The target was an integrase core domain protein from Actinomycetes, possibly a single domain of it: MRRRRGLTRPGERPGERPADPDFVRRDFTAEVPDLVWCGDMTEIGTGEGKLYLATVIDLFSRRLLGCATGARHGAELVVAAPHMATATRGGDVRGVILHTDRGSEHGSRRFRRACRRLGVLQSMGRVGSCFDNAVSETFNSVLKAEYVHRHVFATRTEARIRIATWMTDFYNSLRLHRVCGFKSPIDYEHDYWASIGEVLAA

The starting design was a 75-residue minibinder: DDEYLRKYDALRAENERNLDELFATAAESLGSPNAEEEEEAREARGFELLFEYRRAAEDLYLEWRRENGLPDDDQ

Structure prediction before any mutation:
């Protein structure tokens, strides 16, 4: 007998809590910086083999806040990304929601402990849900289509350095995003902070 | 054209030249008896260049904000 997978929407079944974390969608945009972050891991090919990237992206601006790389995937890699993101934000991010998939690395005790120490609230998507991690999937597509496929990296070291440079130069500072009113992530965030600074100074 | 963009383009071009020079021999090094030591040195230098570049770009951006009467980012 052939089984079909039905679509299930949050809150449609009796007894389900309405605050389930599966509300994050492909076009979701948080209203302020550091409200919701999205974490993910992907891989890039090099002449030496795979390079794994763990990323943290702000859902207000799509800014890449952290990108840790390594030759092996695992909890160490995905733990490094929110530490980098916290440093990018100046060290205090208590109360931020970090949304991830339910992969073994993000479900590990080590990752959970890191989130607790950072004051970051962990949110994990439901298994099989198409609404989960869509922002990270979009980022991975951008990275690969716009940069990685256009380059050949002989070594992991070259890939690490050039991808990090691309993220600083192009992705965060120059690439225009529809969800940001066709501004770069950096410009979108700076315009927000400028508006807040003006209000507080008045 | 904007003075900031010209200065930023100059920083980017300098960094690209530095990276091109650093990695010019990366494929040759893979066959060398000292390949591991050479890659470790290249990696260390690459991260030094990256951090120097990031700091310079951030300093340039903050200077541009100040010159244009925009609020300080450290609030």
């Amino acid at each position: 007998m052939r089984r079909r997978r039905g679509l299930t929407r949050p809150g449609e079944r009796p007894g389900e809590r309405p605050a389930d974390p599966d509300f994050v969608r492909r076009d979701f945009t948080a209203e302020v910086p550091d409200l919701v972050w999205c974490g993910d891991m992907t891989e890039i090919g090099t002449g030496e083999g795979k390079l794994y990237l763990a990323t943290v992206i702000d859902l207000f601006s799509r800014r890449l806040l952290g990108c840790a790389t390594g030759a092996r995937h695992g909890a160490e890699l995905v733990v490094a990304a929110p530490h980098m993101a916290t440093a990018t934000r100046g060290g205090d991010v208590r109360g931020v929601i970090l949304h991830t998939d339910r992969g073994s690395e993000h479900g590990s005790r080590r990752f959970r402990r890191a989130c607790r120490r950072l004051g970051v609230l962990q949110s994990m998507g439901r298994v099989g849900s198409c609404f989960d991690n869509a922002v990270s999937e979009t980022f991975n597509s951008v990275l690969k289509a716009e940069y990685v496929h256009r380059h050949v990296f002989a070594t992991r070291t070259e890939a690490r350095i050039r991808i990090a440079t691309w993220m600083t130069d192009f992705y965060n500072s120059l690439r225009l995003h529809r969800v940001c009113g066709f501004k770069s992530p950096i410009d979108y965030e700076h315009d927000y902070w400028a508006s807040i600074g003006e209000v507080l100074a008045a | 054209d904007d003075e900031y963009l010209r200065k930023y383009d100059a920083l980017r071009a300098e960094n690209e030249r530095n990276l091109d020079e650093l990695f010019a021999t990366a494929a040759e090094s893979l066959g060398s008896p000292n390949a591991e030591e050479e890659e470790e040195a290249r990696e260390a230098r690459g991260f030094e260049l990256l951090f120097e570049y990031r700091r310079a770009a951030e300093d340039l951006y903050l200077e541009w904000r100040r010159e244009n009467g925009l609020p300080d980012d450290d609030q």

The site was a mostly helical surface spanning target Ala154 to Leu174, together with target Glu48 and His190. On binder helix 1, Leu19 and Phe23 lay against target Ile161, Asp20 paired with target Arg162, and Tyr8 hydrogen-bonded to target Asp169. On helix 2, Phe47 and Leu50 covered target Ile161, Ala164 and Thr165, while Glu43 paired with target Arg160.

All structures and binding effects described here came from a structure prediction model, not from experiments. Each mutant was compared with the parent sequence, meaning the best design at that point, and only favored mutants were carried forward.

## Mutant 1

Glu43→Asp and Arg65→Gly, both in binder helix 2, were together disfavored by the calculation. Glu43 had rested on target Thr157 and formed a salt bridge with Arg160, whereas Arg65 only grazed target His190. The mutant could not be placed reliably. The shorter aspartate may have fallen short of its partner, and glycine may have loosened the helix.

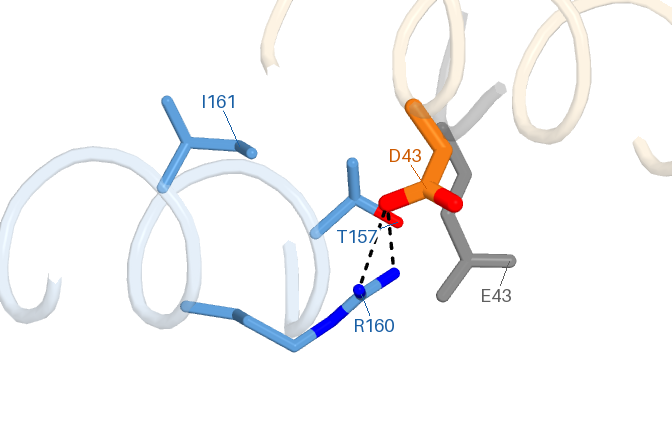
Binder Glu43→Asp beside target Thr157, Arg160 and Ile161, with the old side chain in gray, the new one in orange and target residues in blue. Throughout, dashed lines are the polar contacts of just the one model drawn; only those that persist from model to model count as bonds in the text.

## Mutant 2

The calculation favored Tyr61→Arg in helix 2, and this mutant became the parent sequence. A hydrogen bond to target His190 gave way to a salt bridge with target Asp187, suggesting that a long, positive side chain suited this acidic neighbor. Elsewhere, binder Arg12 gained contact with target Phe170, and binder Glu16 with target Tyr147 and Arg162. Binder Phe23 and Glu39 lost their contacts with target Thr157 and Thr155, respectively.

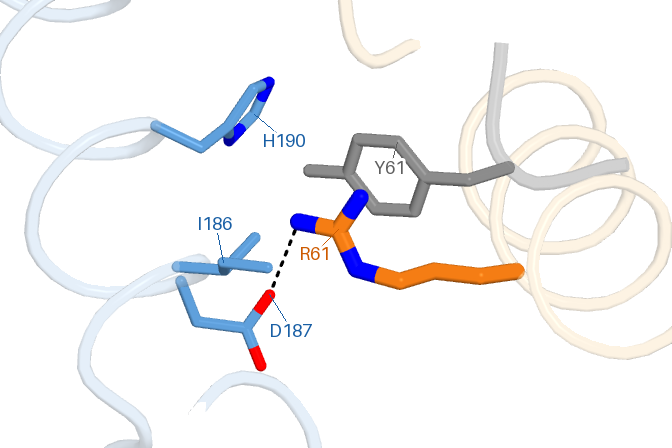
Binder Tyr61→Arg beside target Ile186, Asp187 and His190.

## Mutant 3

Combining Glu16→Tyr in helix 1 with Glu43→Trp and Arg61→His in helix 2 was disfavored. The original residues had formed salt bridges with target Arg162, Arg160 and Asp187, respectively. Exchanging them for largely neutral rings plausibly removed electrostatic support across the site, but no dependable complex emerged to show which loss mattered.

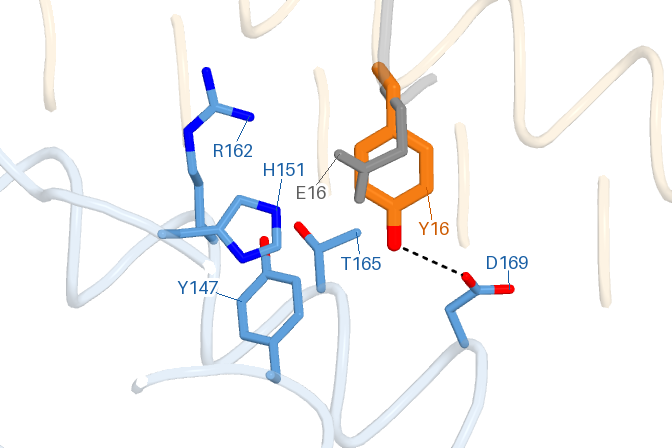
Binder Glu16→Tyr among target Tyr147, His151, Arg162, Thr165 and Asp169.

## Mutant 4

Leu19→Ile in helix 1, paired with Phe47→Trp in helix 2, was disfavored by the calculation. Leu19 had lain against target Arg162 and Phe47 against target Ile161. Both replacements were hydrophobic, yet the binder's position became uncertain. Shape may therefore have mattered, since isoleucine branches closer to the backbone and tryptophan needs more room.

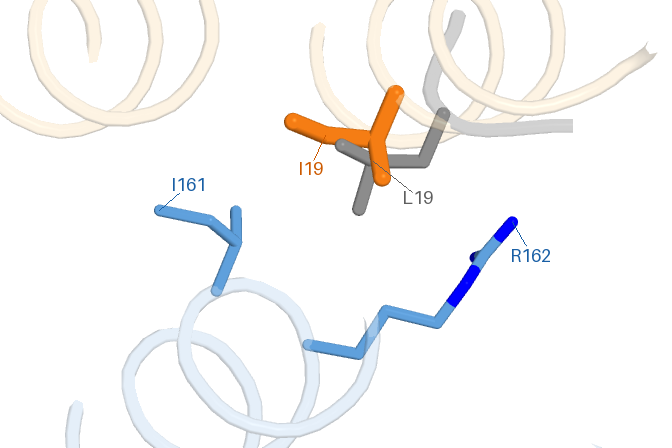
Binder Leu19→Ile next to target Ile161 and Arg162.

## Mutant 5

The helix 2 substitutions Glu40→Arg and Arg61→Tyr were disfavored. Glu40 had made no lasting contact with the target, while the return to tyrosine removed the charge that paired with target Asp187. That loss was consistent with mutant 2, although the complex was poorly defined and Arg40 may also have contributed.

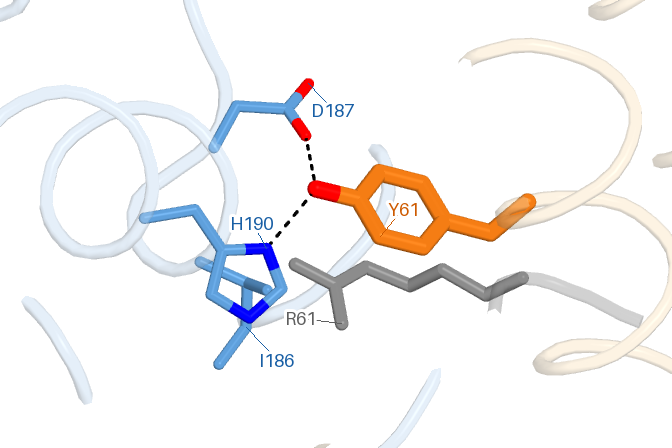
Binder Arg61→Tyr near target Ile186, Asp187 and His190.

## Mutant 6

The calculation strongly disfavored Glu39→Tyr with Glu43→Val in helix 2. Glu39 had hydrogen-bonded to target Thr157 while sitting near the like charge of target Glu48. Any relief of that repulsion was evidently insufficient, and no trustworthy arrangement was found. Valine cannot replace the salt bridge to target Arg160 and is a poor helix former, either of which may have counted.

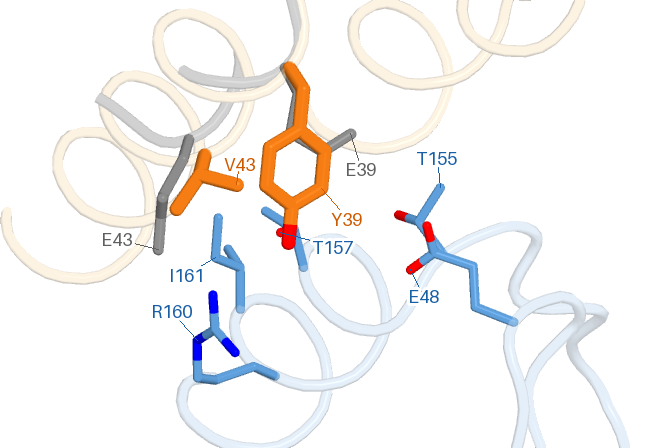
Binder Glu39→Tyr and Glu43→Val, overlaid on the parent's pose, with target Glu48, Thr155, Thr157, Arg160 and Ile161.

## Mutant 7

On its own, Glu43→Gln was disfavored. Glutamine kept the packing against target Thr157 but lost the salt bridge to target Arg160, and a hydrogen bond gained between binder Asp73 and target His190 did not compensate. Because the two side chains are nearly the same size, the result pointed to a useful role for the negative charge in this background.

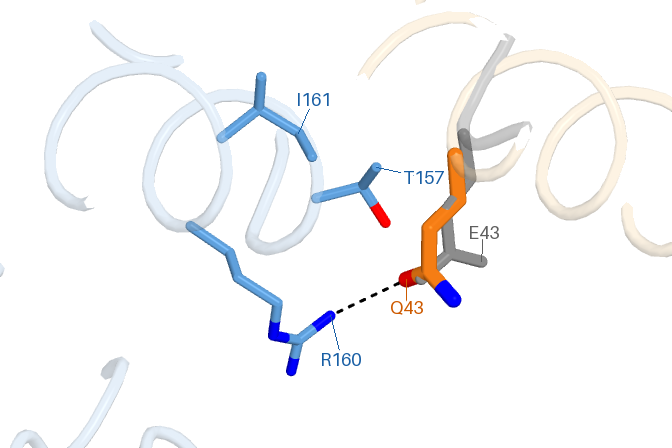
Binder Glu43→Gln beside target Thr157, Arg160 and Ile161.

## Mutant 8

A mutant carrying Phe23→Ile in helix 1 and Phe47→Gln and Arg54→Leu in helix 2 was strongly disfavored. The phenylalanines had covered target Glu158 and Ile161, and Arg54 had made a hydrogen bond to target Thr168 and a salt bridge with Asp169. Removing aromatic packing and polar links together may explain why the model could not settle on a complex.

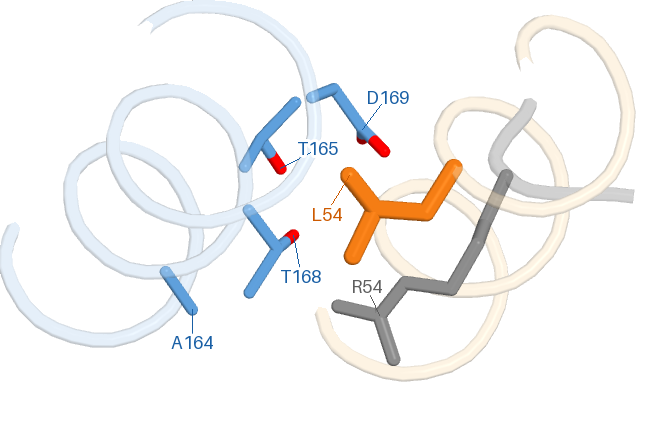
Binder Arg54→Leu, superimposed on the parent's pose, with target Ala164, Thr165, Thr168 and Asp169.

## Mutant 9

Phe23→Leu, Leu50→Ile and Leu70→Val were together strongly disfavored by the calculation. Phe23 had contacted target Glu158, and Leu50, in helix 2, had contacted target Ala164. Leu70 lay in a loop with no regular partner. The helical substitutions were thus the likelier causes, perhaps through poorer shape matching, but the mutant's placement was too uncertain to confirm this.

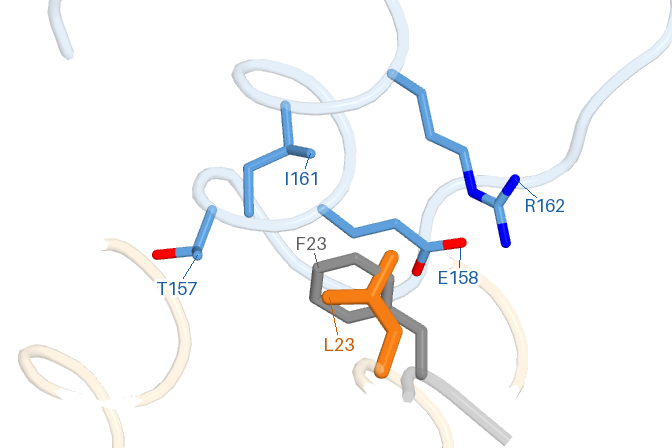
Binder Phe23→Leu near target Thr157, Glu158, Ile161 and Arg162.

## Mutant 10

The calculation strongly disfavored Ala26→Met in helix 1 combined with Arg61→Ser in helix 2, and gave no reliable binding geometry. Ala26 had only brushed target Ala154 and Thr155, so methionine may have crowded that loop. Serine, being short and neutral, could not reproduce the salt bridge to target Asp187.

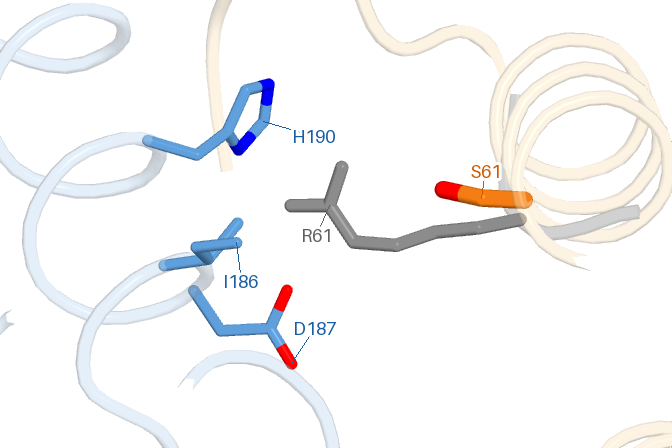
Binder Arg61→Ser, overlaid on the parent's pose, with target Ile186, Asp187 and His190.

## Mutant 11

The single substitution Leu19→Glu in helix 1 was disfavored. Glutamate kept the packing and backbone hydrogen bond with target Arg162, adding a salt bridge to it and a hydrogen bond to target Thr165. However, binder Glu16 lost its links to target Arg162 and Tyr147. The neighboring glutamates probably competed for one arginine, so the new polar contacts displaced existing ones while sacrificing a hydrophobic side chain.

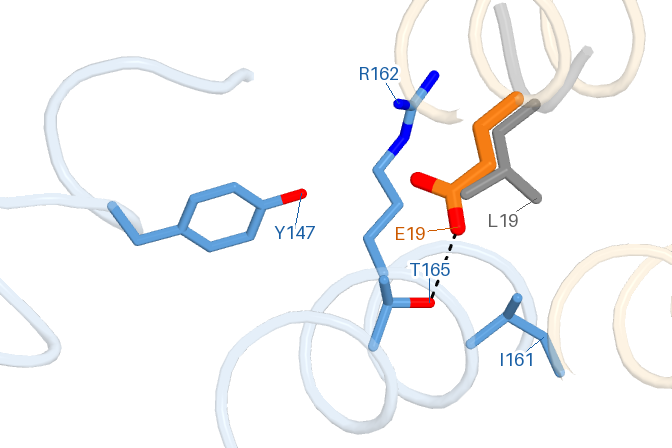
Binder Leu19→Glu among target Tyr147, Ile161, Arg162 and Thr165.

## Mutant 12

Glu39→Asp, Glu43→Gln and Ala57→Arg, all in helix 2, were favored by the calculation and entered the parent sequence. Asp39 kept the hydrogen bond to target Thr157, and Gln43 now hydrogen-bonded to target Arg160. Arg57 formed a salt bridge with target Asp169, where alanine had lacked a partner. Binder Phe23 regained target Thr157, while binder Arg12 and Glu16 lost target Phe170 and Tyr147, respectively.

Since Glu43→Gln alone had been disfavored, the gain presumably depended on one or both accompanying substitutions. The new salt bridge was a plausible source, but was not tested separately.

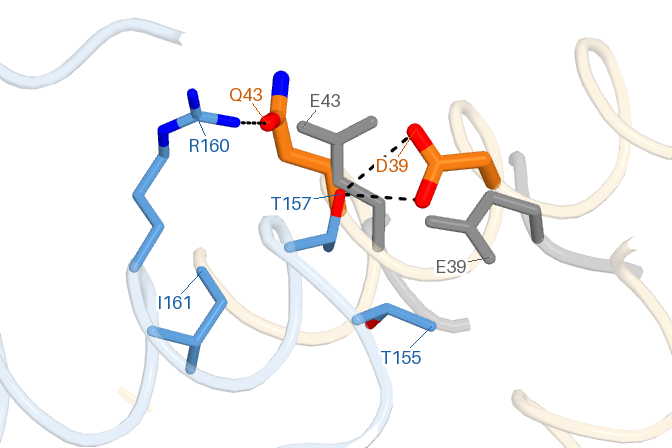
Binder Glu43→Gln and Glu39→Asp beside target Thr155, Thr157, Arg160 and Ile161.

## Mutant 13

The calculation favored Asn18→Asp in helix 1 with Tyr53→Lys in helix 2, and both were retained. Neither new residue engaged the target consistently, although Tyr53 had contacted target Thr165 and hydrogen-bonded to Asp169. Instead, binder Arg12 gained a salt bridge with that aspartate and binder Tyr8 a hydrogen bond to its backbone, while binder Arg54 lost target Thr168. Removing the ring may have given helix 1 better access to target Asp169.

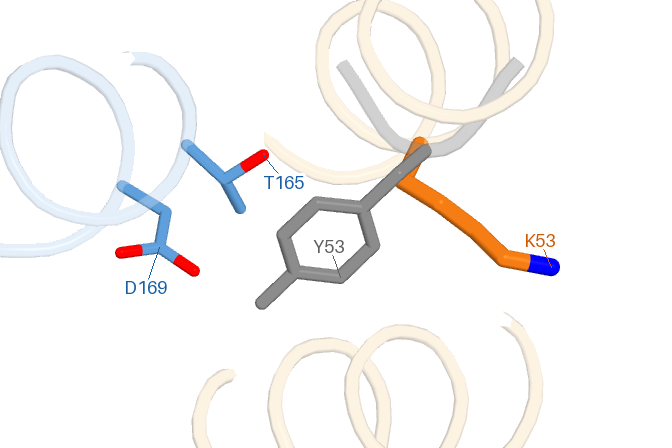
Binder Tyr53→Lys near target Thr165 and Asp169.

## Mutant 14

Arg12→Met in helix 1, with Asp39→His and Arg65→Tyr in helix 2, was strongly disfavored. Met12 extended its packing to target Leu174 but lost the salt bridge to Asp169. His39 kept the hydrogen bond to target Thr157, and Tyr65 added one to target Asp187. Binder Arg57 paired anew with target Asp169, and binder Leu70 met target His190. Losing the Arg12 charge may have mattered, but the contacts did not explain so large a decline.

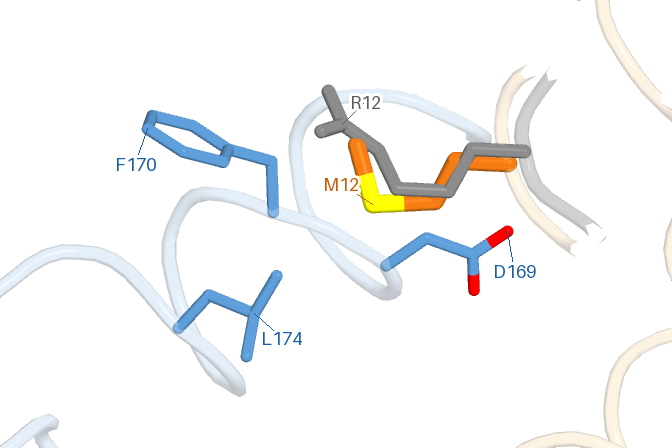
Binder Arg12→Met beside target Asp169, Phe170 and Leu174.

## Mutant 15

In helix 1, Glu16→Trp with Leu19→Ser was disfavored by the calculation. Tryptophan spread over target Tyr147, Arg162, Thr165 and Trp166 and hydrogen-bonded to Asp169, but gave up the salt bridge to Arg162. Serine scarcely reached that arginine, whereas leucine had fitted against both it and target Ile161. The broader aromatic contact apparently did not repay these losses.

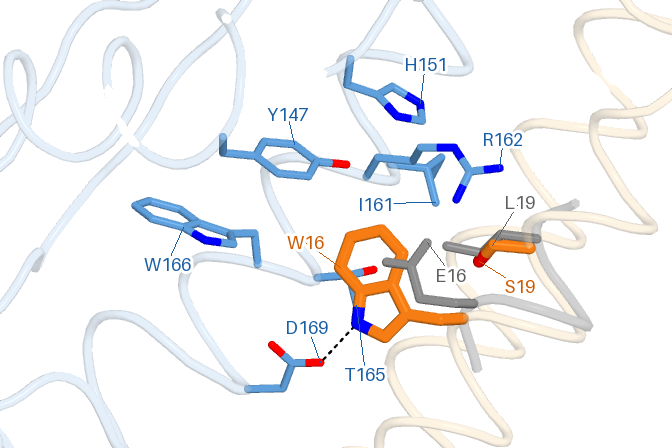
Binder Glu16→Trp and Leu19→Ser among target Tyr147, Ile161, Arg162, Thr165, Trp166 and Asp169.

## Mutant 16

The calculation strongly disfavored the combination of Leu19→His, Phe23→Leu and Phe47→Tyr. In the parent sequence, these residues converged from both helices on target Ile161. The mutant had no well-defined position on the target, possibly because the substitutions made this hydrophobic cluster more polar and altered its shape.

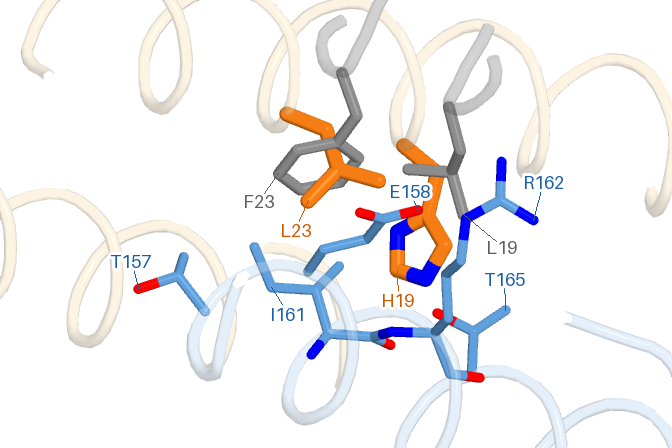
Binder Phe23→Leu and Leu19→His near target Thr157, Glu158, Ile161, Arg162 and Thr165.

## Mutant 17

Leu11→Ile and Asp20→Asn in helix 1, with Ala56→Arg in helix 2, were favored and carried forward. At position 20, a salt bridge to target Arg162 became a hydrogen bond, and binder Arg65 lost contact with target His190. Positions 11 and 56 had no persistent target partners before or after. The contacts did not account for the gain, though reducing the binder's net negative charge may have helped.

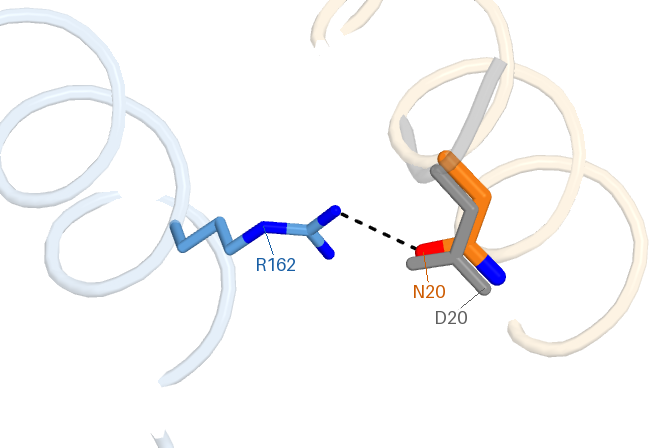
Binder Asp20→Asn next to target Arg162.

## Final design and target preferences

Mutant 17 was the best design overall, and the calculation strongly favored it over the start. It carried Leu11→Ile, Asn18→Asp, Asp20→Asn, Glu39→Asp, Glu43→Gln, Tyr53→Lys, Ala56→Arg, Ala57→Arg and Tyr61→Arg, and its interface was predicted with confidence.

Final sequence: DDEYLRKYDAIRAENERDLNELFATAAESLGSPNAEEEDEARQARGFELLFEKRRRREDLRLEWRRENGLPDDDQ

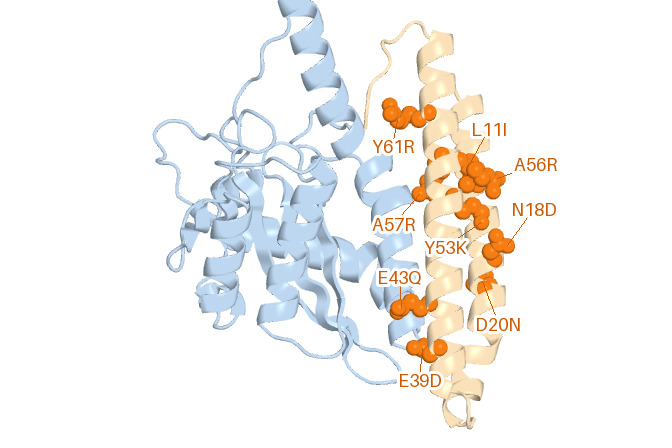
The final complex, with the target in pale blue, the binder in pale orange and side chains that differ from the start as orange spheres.

The predictions favored a hydrophobic center, with binder Leu19, Phe23 and Phe47 around target Ile161 and binder Leu50 over target Ala164 and Thr165. Binder Leu30, never varied, extended the packing to target Glu48 and Thr155.

Around this center, they favored polar side chains matched to the target's. Binder Tyr8, Arg12 and Arg57 surrounded target Asp169, binder Glu16 and Asn20 engaged target Arg162, and binder Asp39 hydrogen-bonded to target Thr157. Position 43 suited a polar residue long enough to reach target Arg160: glutamate, or glutamine when accompanied by Asp39 and Arg57. Arginine was preferred at position 61, where it initially paired with target Asp187 and finally joined binder Asp73 on target His190.

The predictions argued against placing an acid at position 19, neutralizing Glu43 alone, or replacing Arg12, Glu16 or Arg61. Every mutant that altered the hydrophobic center was also disfavored, even when the substitutions were conservative. Most of this evidence came from combined substitutions, but overall it favored preserving the central packing and these charged residues over trading them for additional contacts.